The target was a DUF2384 domain-containing protein from Stenotrophomonas.

Target sequence: MHESERNQPDDLEEGGIRIFQRIAEAWSLGKDEQRQMLALPELPQTADDAQWLIDDLVLMRIGYIISIYRMLHTIFRSPQQANSWIRRKNAAAMFGGEPAIKLMCTGDIEILEAVRNHLDAQMR

Starting nanobody sequence: DVQLVESGGGLVQAGGSLGLSCAASGTTFSSFGMGWYRQAPGKQREMVATSYSNGRIDYADSAKGRFTISRDNAKNTVYLQMNSLKPEDTAVYYCNYLGKNSRGELTHYWGQGTQVTVSS

The predicted pose of the binder on its target:
Amino acid sequence: MHESERNQPDDLEEGGIRIFQRIAEAWSLGKDEQRQMLALPELPQTADDAQWLIDDLVLMRIGYIISIYRMLHTIFRSPQQANSWIRRKNAAAMFGGEPAIKLMCTGDIEILEAVRNHLDAQMR
Amino acid sequence: DVQLVESGGGLVQAGGSLGLSCAASGTTFSSFGMGWYRQAPGKQREMVATSYSNGRIDYADSAKGRFTISRDNAKNTVYLQMNSLKPEDTAVYYCNYLGKNSRGELTHYWGQGTQVTVSS
């Protein structure tokens, strides 16, 4: 067995996609939902892909998604409630009775910001 | 302040076709999409088709392959062509406009609805 020590990449693009992937697992996002939420034609599969595919706009999307995730876990005591929120039907005016994931998967940065702002308004 | 006027509803026999249209008027601060929702008696309102401003189109599973959404941006009008209609498609169909209000808050605006009835 010939394993070499691997330098853990610490750059913003690779770190951001790793955090997103953990959130995607927690939210049970399929591959299409992940691509749509980040507005990517394909998901990065290697560290080299991440540096090439993850530009500043994708990093902004990841930033909003991370904020949404943290806010949900502040609002809800139960991880199950926090992680299921994006799929629950939502009667608030911005969601129109549809789950938040419908809007989040448009890939529009302003919509991700609007979801973050909606949750922020619910926090004290 | 957005006003939505639907037209094209009515009675049609199963297997038939019907076209809906909706014209949006009034001042809006930004538009993120237009689409169609429906509500059958005793059921929650559900999305049927949405045409987003970034070019993305979403259909409900029940609509895929049978319904086609299209848009005329010059007229601020969205259309829904419904083919191969089934009695299960019977509902009030609402035009929907997704945009920001005067306070910058994203919200859905709704038409008054048009009845579609599909007889067996």

All structures and binding changes described here came from computation, and none was measured.

## Variant 1: Positions 56, 98 and 107

R56→K + L98→P + T107→Y ranked far lower than the starting nanobody, which remained the baseline. Binder R56 had hydrogen-bonded to target Q36 and the C105 backbone, while the other two residues only grazed the target. No reliable complex emerged, so the cause was unclear.

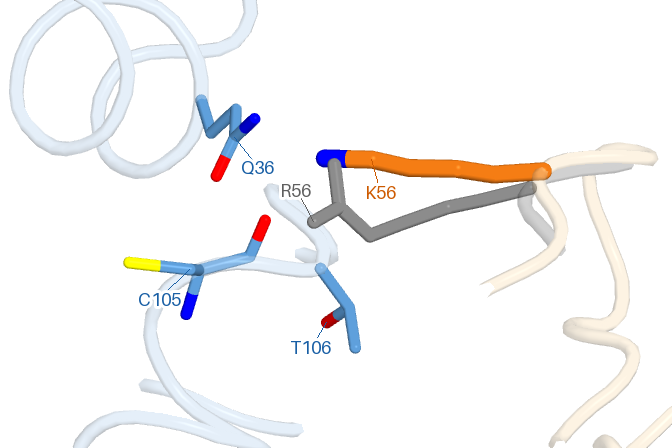
R56→K overlaid on the earlier pose near target Q36, C105 and T106, with the old side chain gray, the new one orange and target residues blue. Throughout, dashed lines are the polar contacts of just the one model drawn; the discussion ignores those that don't recur across predictions.

## Variant 2: Threonine and two valines

The calculation strongly disfavored R56→T + L98→V + H108→V. In the baseline, binder H108 lay against the target's M94, F95 and G96 loop, and binder R56 reached target Q36. All three side chains shrank, but without a trustworthy pose, no single edit could be blamed.

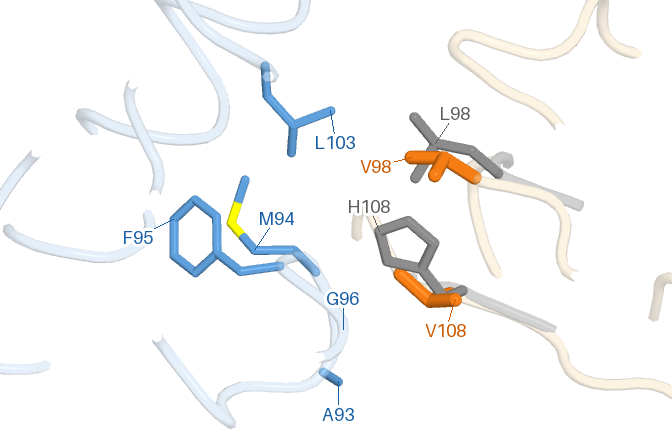
H108→V + L98→V with target A93, M94, F95, G96 and L103.

## Variant 3: Arginine at 53

Predicted affinity was higher with S53→R, which became the baseline. The serine, in CDR2, had made no lasting contact. Arginine's long, positively charged side chain formed salt bridges with target D108 and E110, probably outweighing the packing that binder R56 lost against target T106.

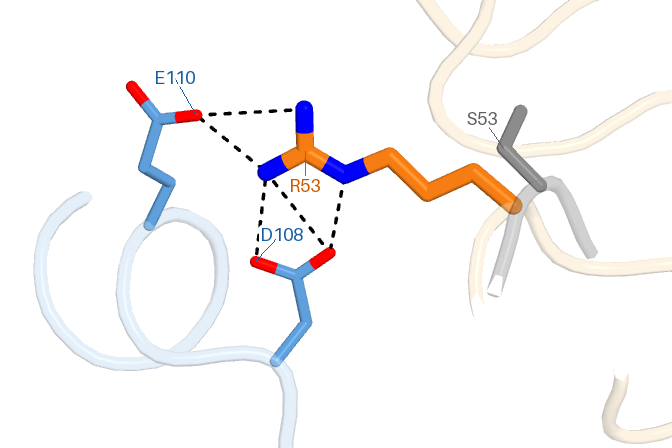
S53→R beside target D108 and E110.

## Variant 4: Positions 32, 52 and 53

With F32→L + Y52→D + R53→N, the modelled interaction got much weaker. Binder L32 still touched target I111 but no longer E110, and binder N53 lacked arginine's salt bridges. Binder D52 still met target T106, though with a charge replacing a ring. New bonds from binder T50 and D58 to target K102 apparently could not compensate.

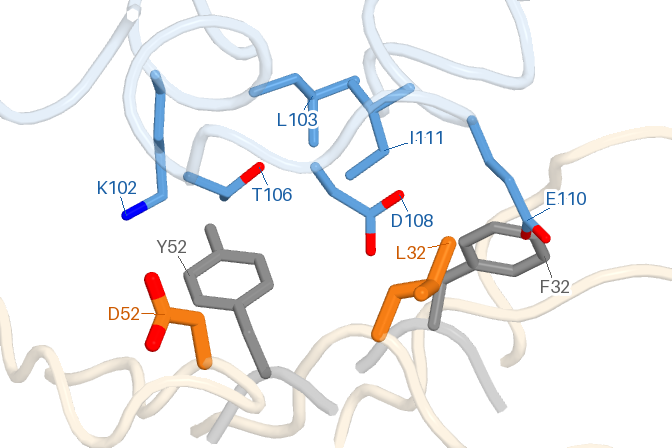
F32→L + Y52→D with target T106, E110, I111 and their neighbors.

## Variant 5: Glycine, valine and tryptophan

F32→G + Y52→V + R56→W ranked far worse and gave no dependable pose. The edits removed the rings resting on target E110, I111 and T106, and put a bulky one where arginine had bonded to target Q36. Any of these changes might have contributed.

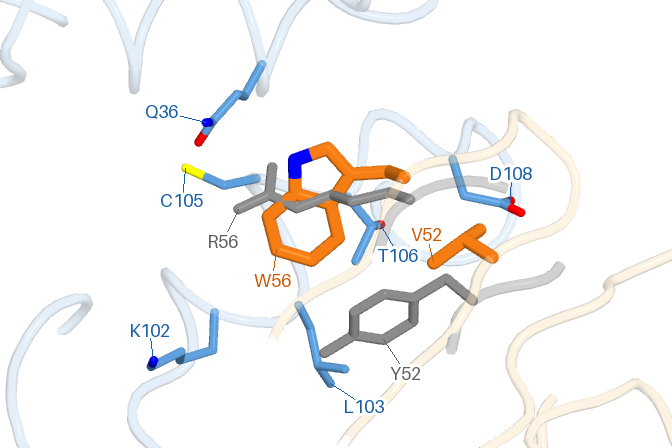
R56→W + Y52→V with target residues including Q36, C105 and T106.

## Variant 6: Three aromatic side chains

Predicted affinity was much lower for F32→Y + Y52→H + T107→W. Binder positions 32 and 52, which had rested against target I111 and T106 respectively, received more polar rings, while 107 grew considerably. The binder could not be placed with confidence, leaving no new contacts to explain the result.

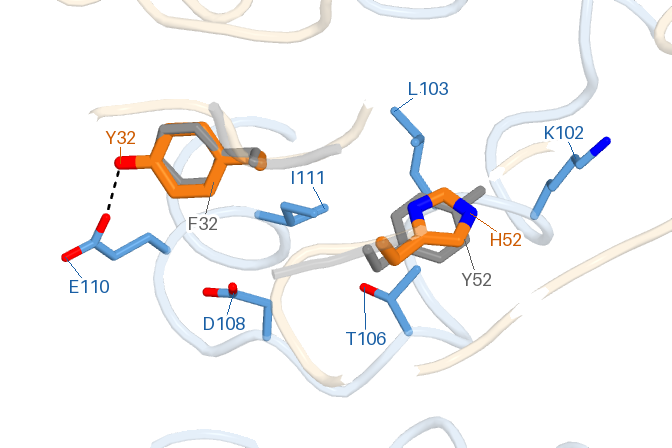
F32→Y + Y52→H near target L103, T106, E110 and I111.

## Variant 7: Lysine at 108

On its own, H108→K was heavily disfavored by the calculation. The histidine had covered target M94, F95 and G96 and hydrogen-bonded to that loop's backbone. A flexible, charged lysine may suit this largely nonpolar patch poorly, although there was no reliable pose to confirm it.

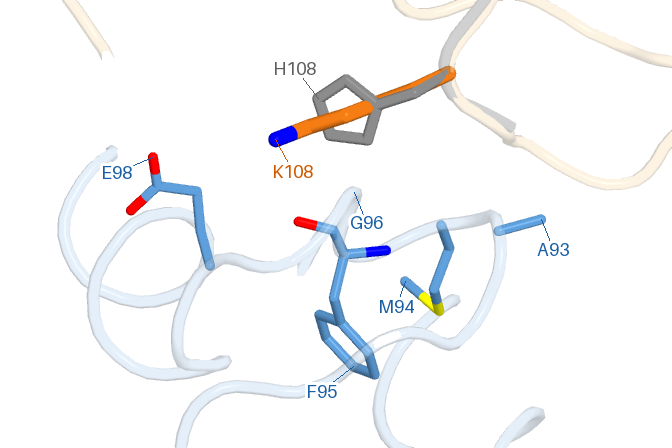
H108→K overlaid on the earlier pose, with target A93 through G96 and E98.

## Variant 8: Positions 52, 56 and 108

Y52→F + R56→S + H108→V ranked higher and was carried forward. Binder Y52 had packed only against target T106, whereas F52 also reached K102 and L103, perhaps because a ring without a hydroxyl sat more easily on their hydrocarbon portions. Binder S56 gave up arginine's contacts. Binder V108 kept the backbone-to-backbone hydrogen bond with target A93 and the packing on M94 and G96, but lost the F95 contact and the bond to M94.

Elsewhere, binder D58 gained a salt bridge to target K102, and binder L98 settled against target L103. The credit belonged to the edits as a set.

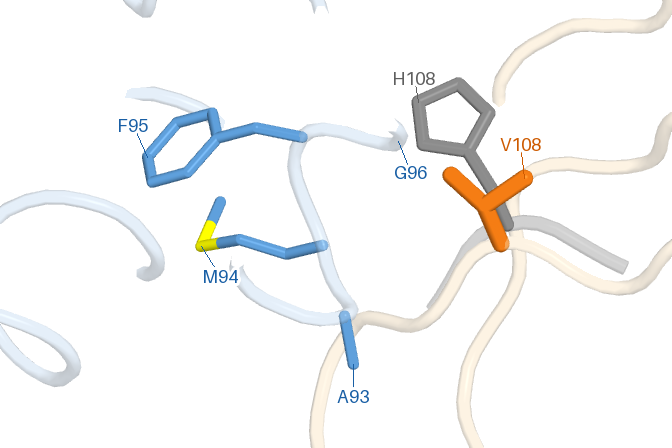
H108→V against target A93, M94, F95 and G96.

## Variant 9: Asparagine at 53

The modelled interaction got weaker with R53→N. Shorter and uncharged, asparagine lost the salt bridges to target D108 and E110 and found no steady replacement. This supported the idea that the acidic pair rewarded a positive charge with enough reach.

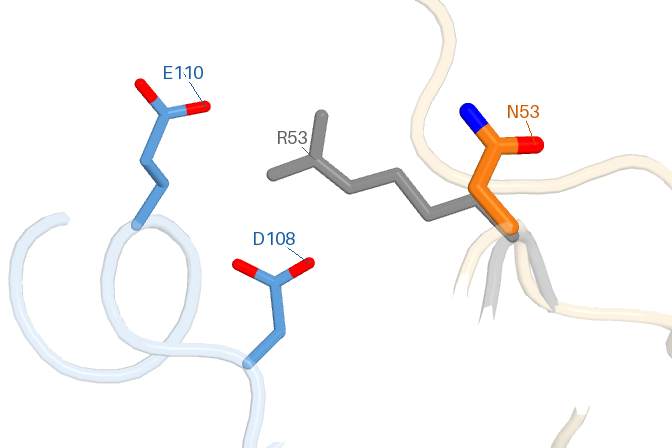
R53→N beside target D108 and E110.

## Variant 10: Two serines and a phenylalanine

F29→S + N54→S + V108→F ranked below the baseline. Binder position 29 had no stable contact either way, and S54 preserved the hydrogen bond to the target's T106 backbone. Binder F108 added contact with target F95, but binder L98 lost its packing on target L103. The larger ring may have shifted CDR3, though its effect was not isolated.

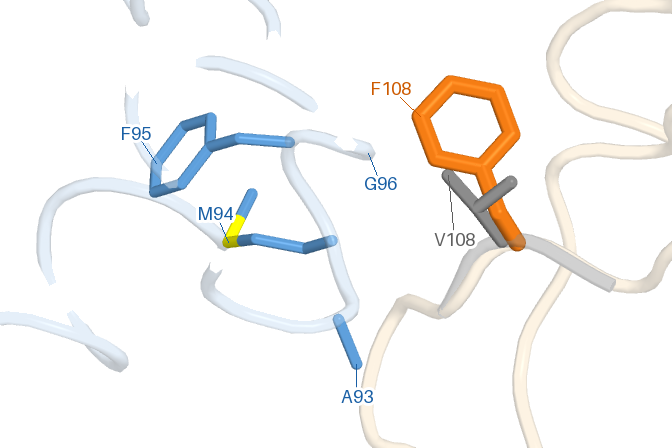
V108→F against target A93, M94, F95 and G96.

## Variant 11: Lysine at 53

R53→K lowered predicted affinity. Lysine kept the salt bridge to target D108 but not the one to E110. Charge alone therefore seemed insufficient: arginine's broad guanidinium group could probably span the two carboxylates in a way that lysine's compact amine could not.

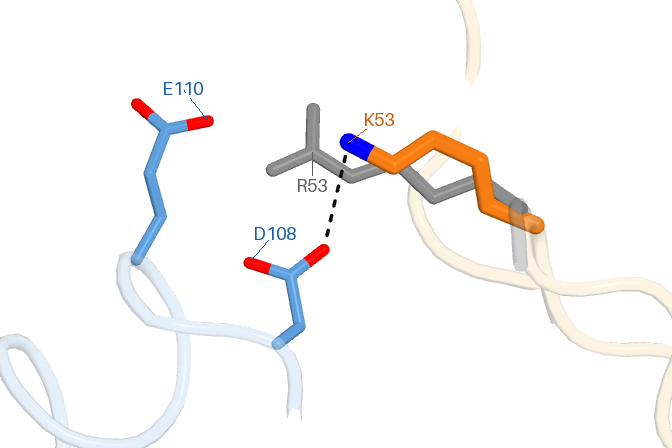
R53→K beside target D108 and E110.

## Variant 12: Positions 29, 34 and 54

The calculation favored F29→S + M34→F + N54→G, making it the new baseline. None of the new residues held a steady target contact, and G54 lost the hydrogen bond to the target's T106 backbone. However, binder T50 gained packing against target K102, as did binder L106 against target I111. The benefit may have come indirectly through loop shape, since contacts at the edited sites did not explain it.

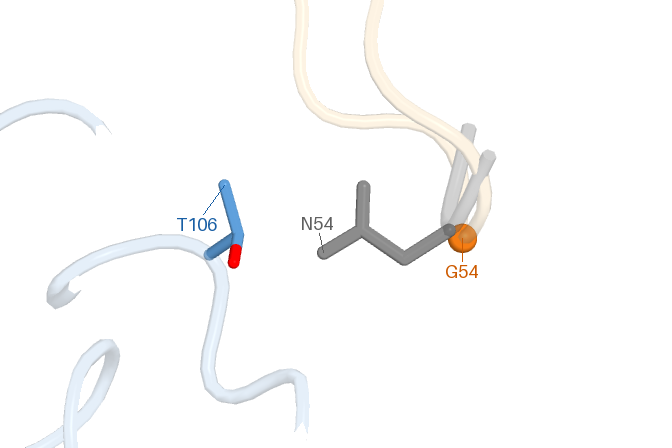
N54→G near target T106.

## Variant 13: Tyrosine, arginine and histidine

F52→Y + S56→R + V108→H restored three starting residues and ranked worse. Hydrogen bonds returned to target Q36, C105 and M94, along with one from binder Q44 to target K89. Yet binder Y52 no longer lay against target K102 and L103, and binder T50 lost its hold on K102. Together with variant 8, this suggested that a close fit on that helix mattered more than the recovered bonds.

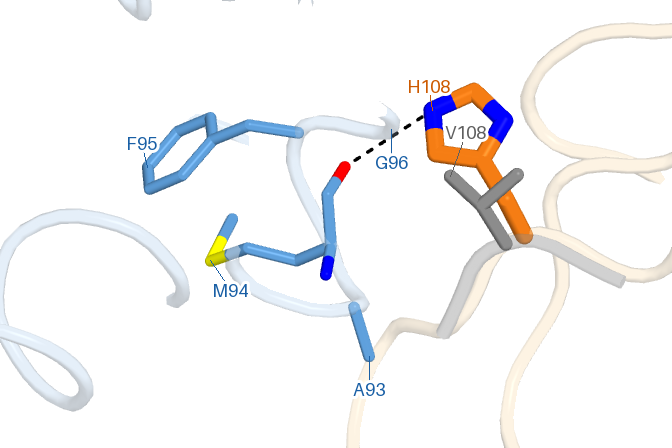
V108→H against target A93, M94, F95 and G96.

## Variant 14: Positions 50, 98 and 107

T50→A + L98→F + T107→S made the modelled interaction far weaker. Alanine lacked the hydroxyl with which binder T50 could bond to target K102, and phenylalanine may have crowded target L103, where leucine had fitted. With no convincing complex, both explanations remained tentative.

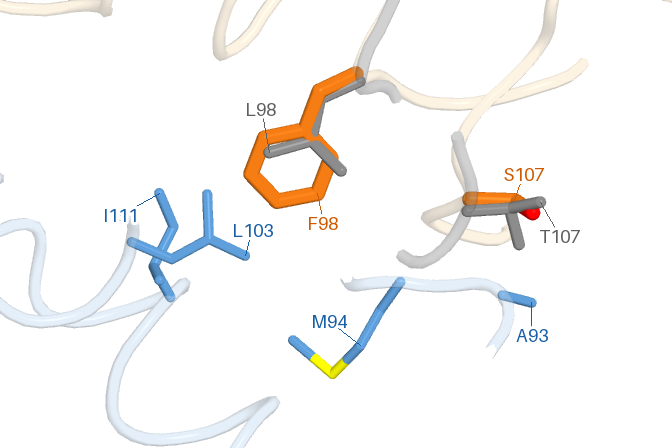
L98→F + T107→S overlaid on the earlier pose, with target A93, M94, L103 and I111.

## Variant 15: Positions 53, 58 and 106

R53→S + D58→E + L106→R ranked much lower. The baseline residues had supplied salt bridges to target D108, E110 and K102, plus nonpolar packing on M94, I111 and A114. The binder now adopted a different pose, with its R106 forming a salt bridge to target E13. Disturbing several anchors together probably cost it the original site.

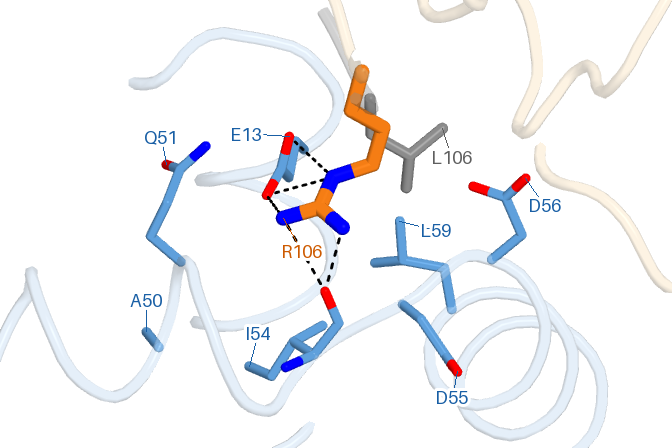
L106→R near target E13, I54 and L59, with the old binder overlaid on the new pose.

## The resulting design

Variant 12 was the best overall and ranked far higher than the start. It carried F29→S + M34→F + Y52→F + S53→R + N54→G + R56→S + H108→V, and its interface was predicted with confidence.

Final sequence: DVQLVESGGGLVQAGGSLGLSCAASGTTSSSFGFGWYRQAPGKQREMVATSFRGGSIDYADSAKGRFTISRDNAKNTVYLQMNSLKPEDTAVYYCNYLGKNSRGELTVYWGQGTQVTVSS

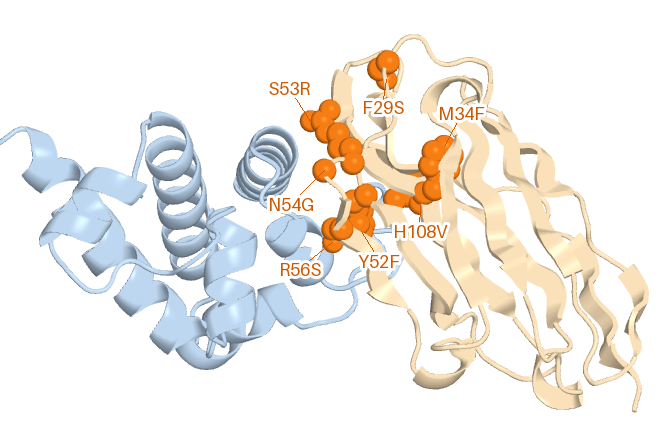
The whole final complex, with the target pale blue, the binder pale orange and side chains that differ from the start as orange spheres.

## What this target wants

The predictions most clearly favored arginine at binder position 53, bridging target D108 and E110. Serine, asparagine and lysine each ranked lower in single-edit comparisons. Nearby in the final model, binder F32 lay across target D108, E110 and I111, and binder K100 paired with target E110.

Along the target's K102, L103 and T106, the favored design combined nonpolar packing from binder F52 and L98 with polar partners for the lysine: a hydroxyl at T50 and a negative charge at D58. At the target's A93 to G96 loop, it used a compact, nonpolar V108 with a backbone hydrogen bond. Binder L106 covered target M94, I111 and A114, while framework Y37 and W110 met target E98 and G96, respectively. These preferences were less certain, resting on grouped edits or contacts alone.

The calculations argued against lysine at binder position 108 and against combinations that replaced F32, T50, D58, L98 or L106. Hydrogen bonds from binder positions 54 and 56 appeared dispensable when packing improved elsewhere.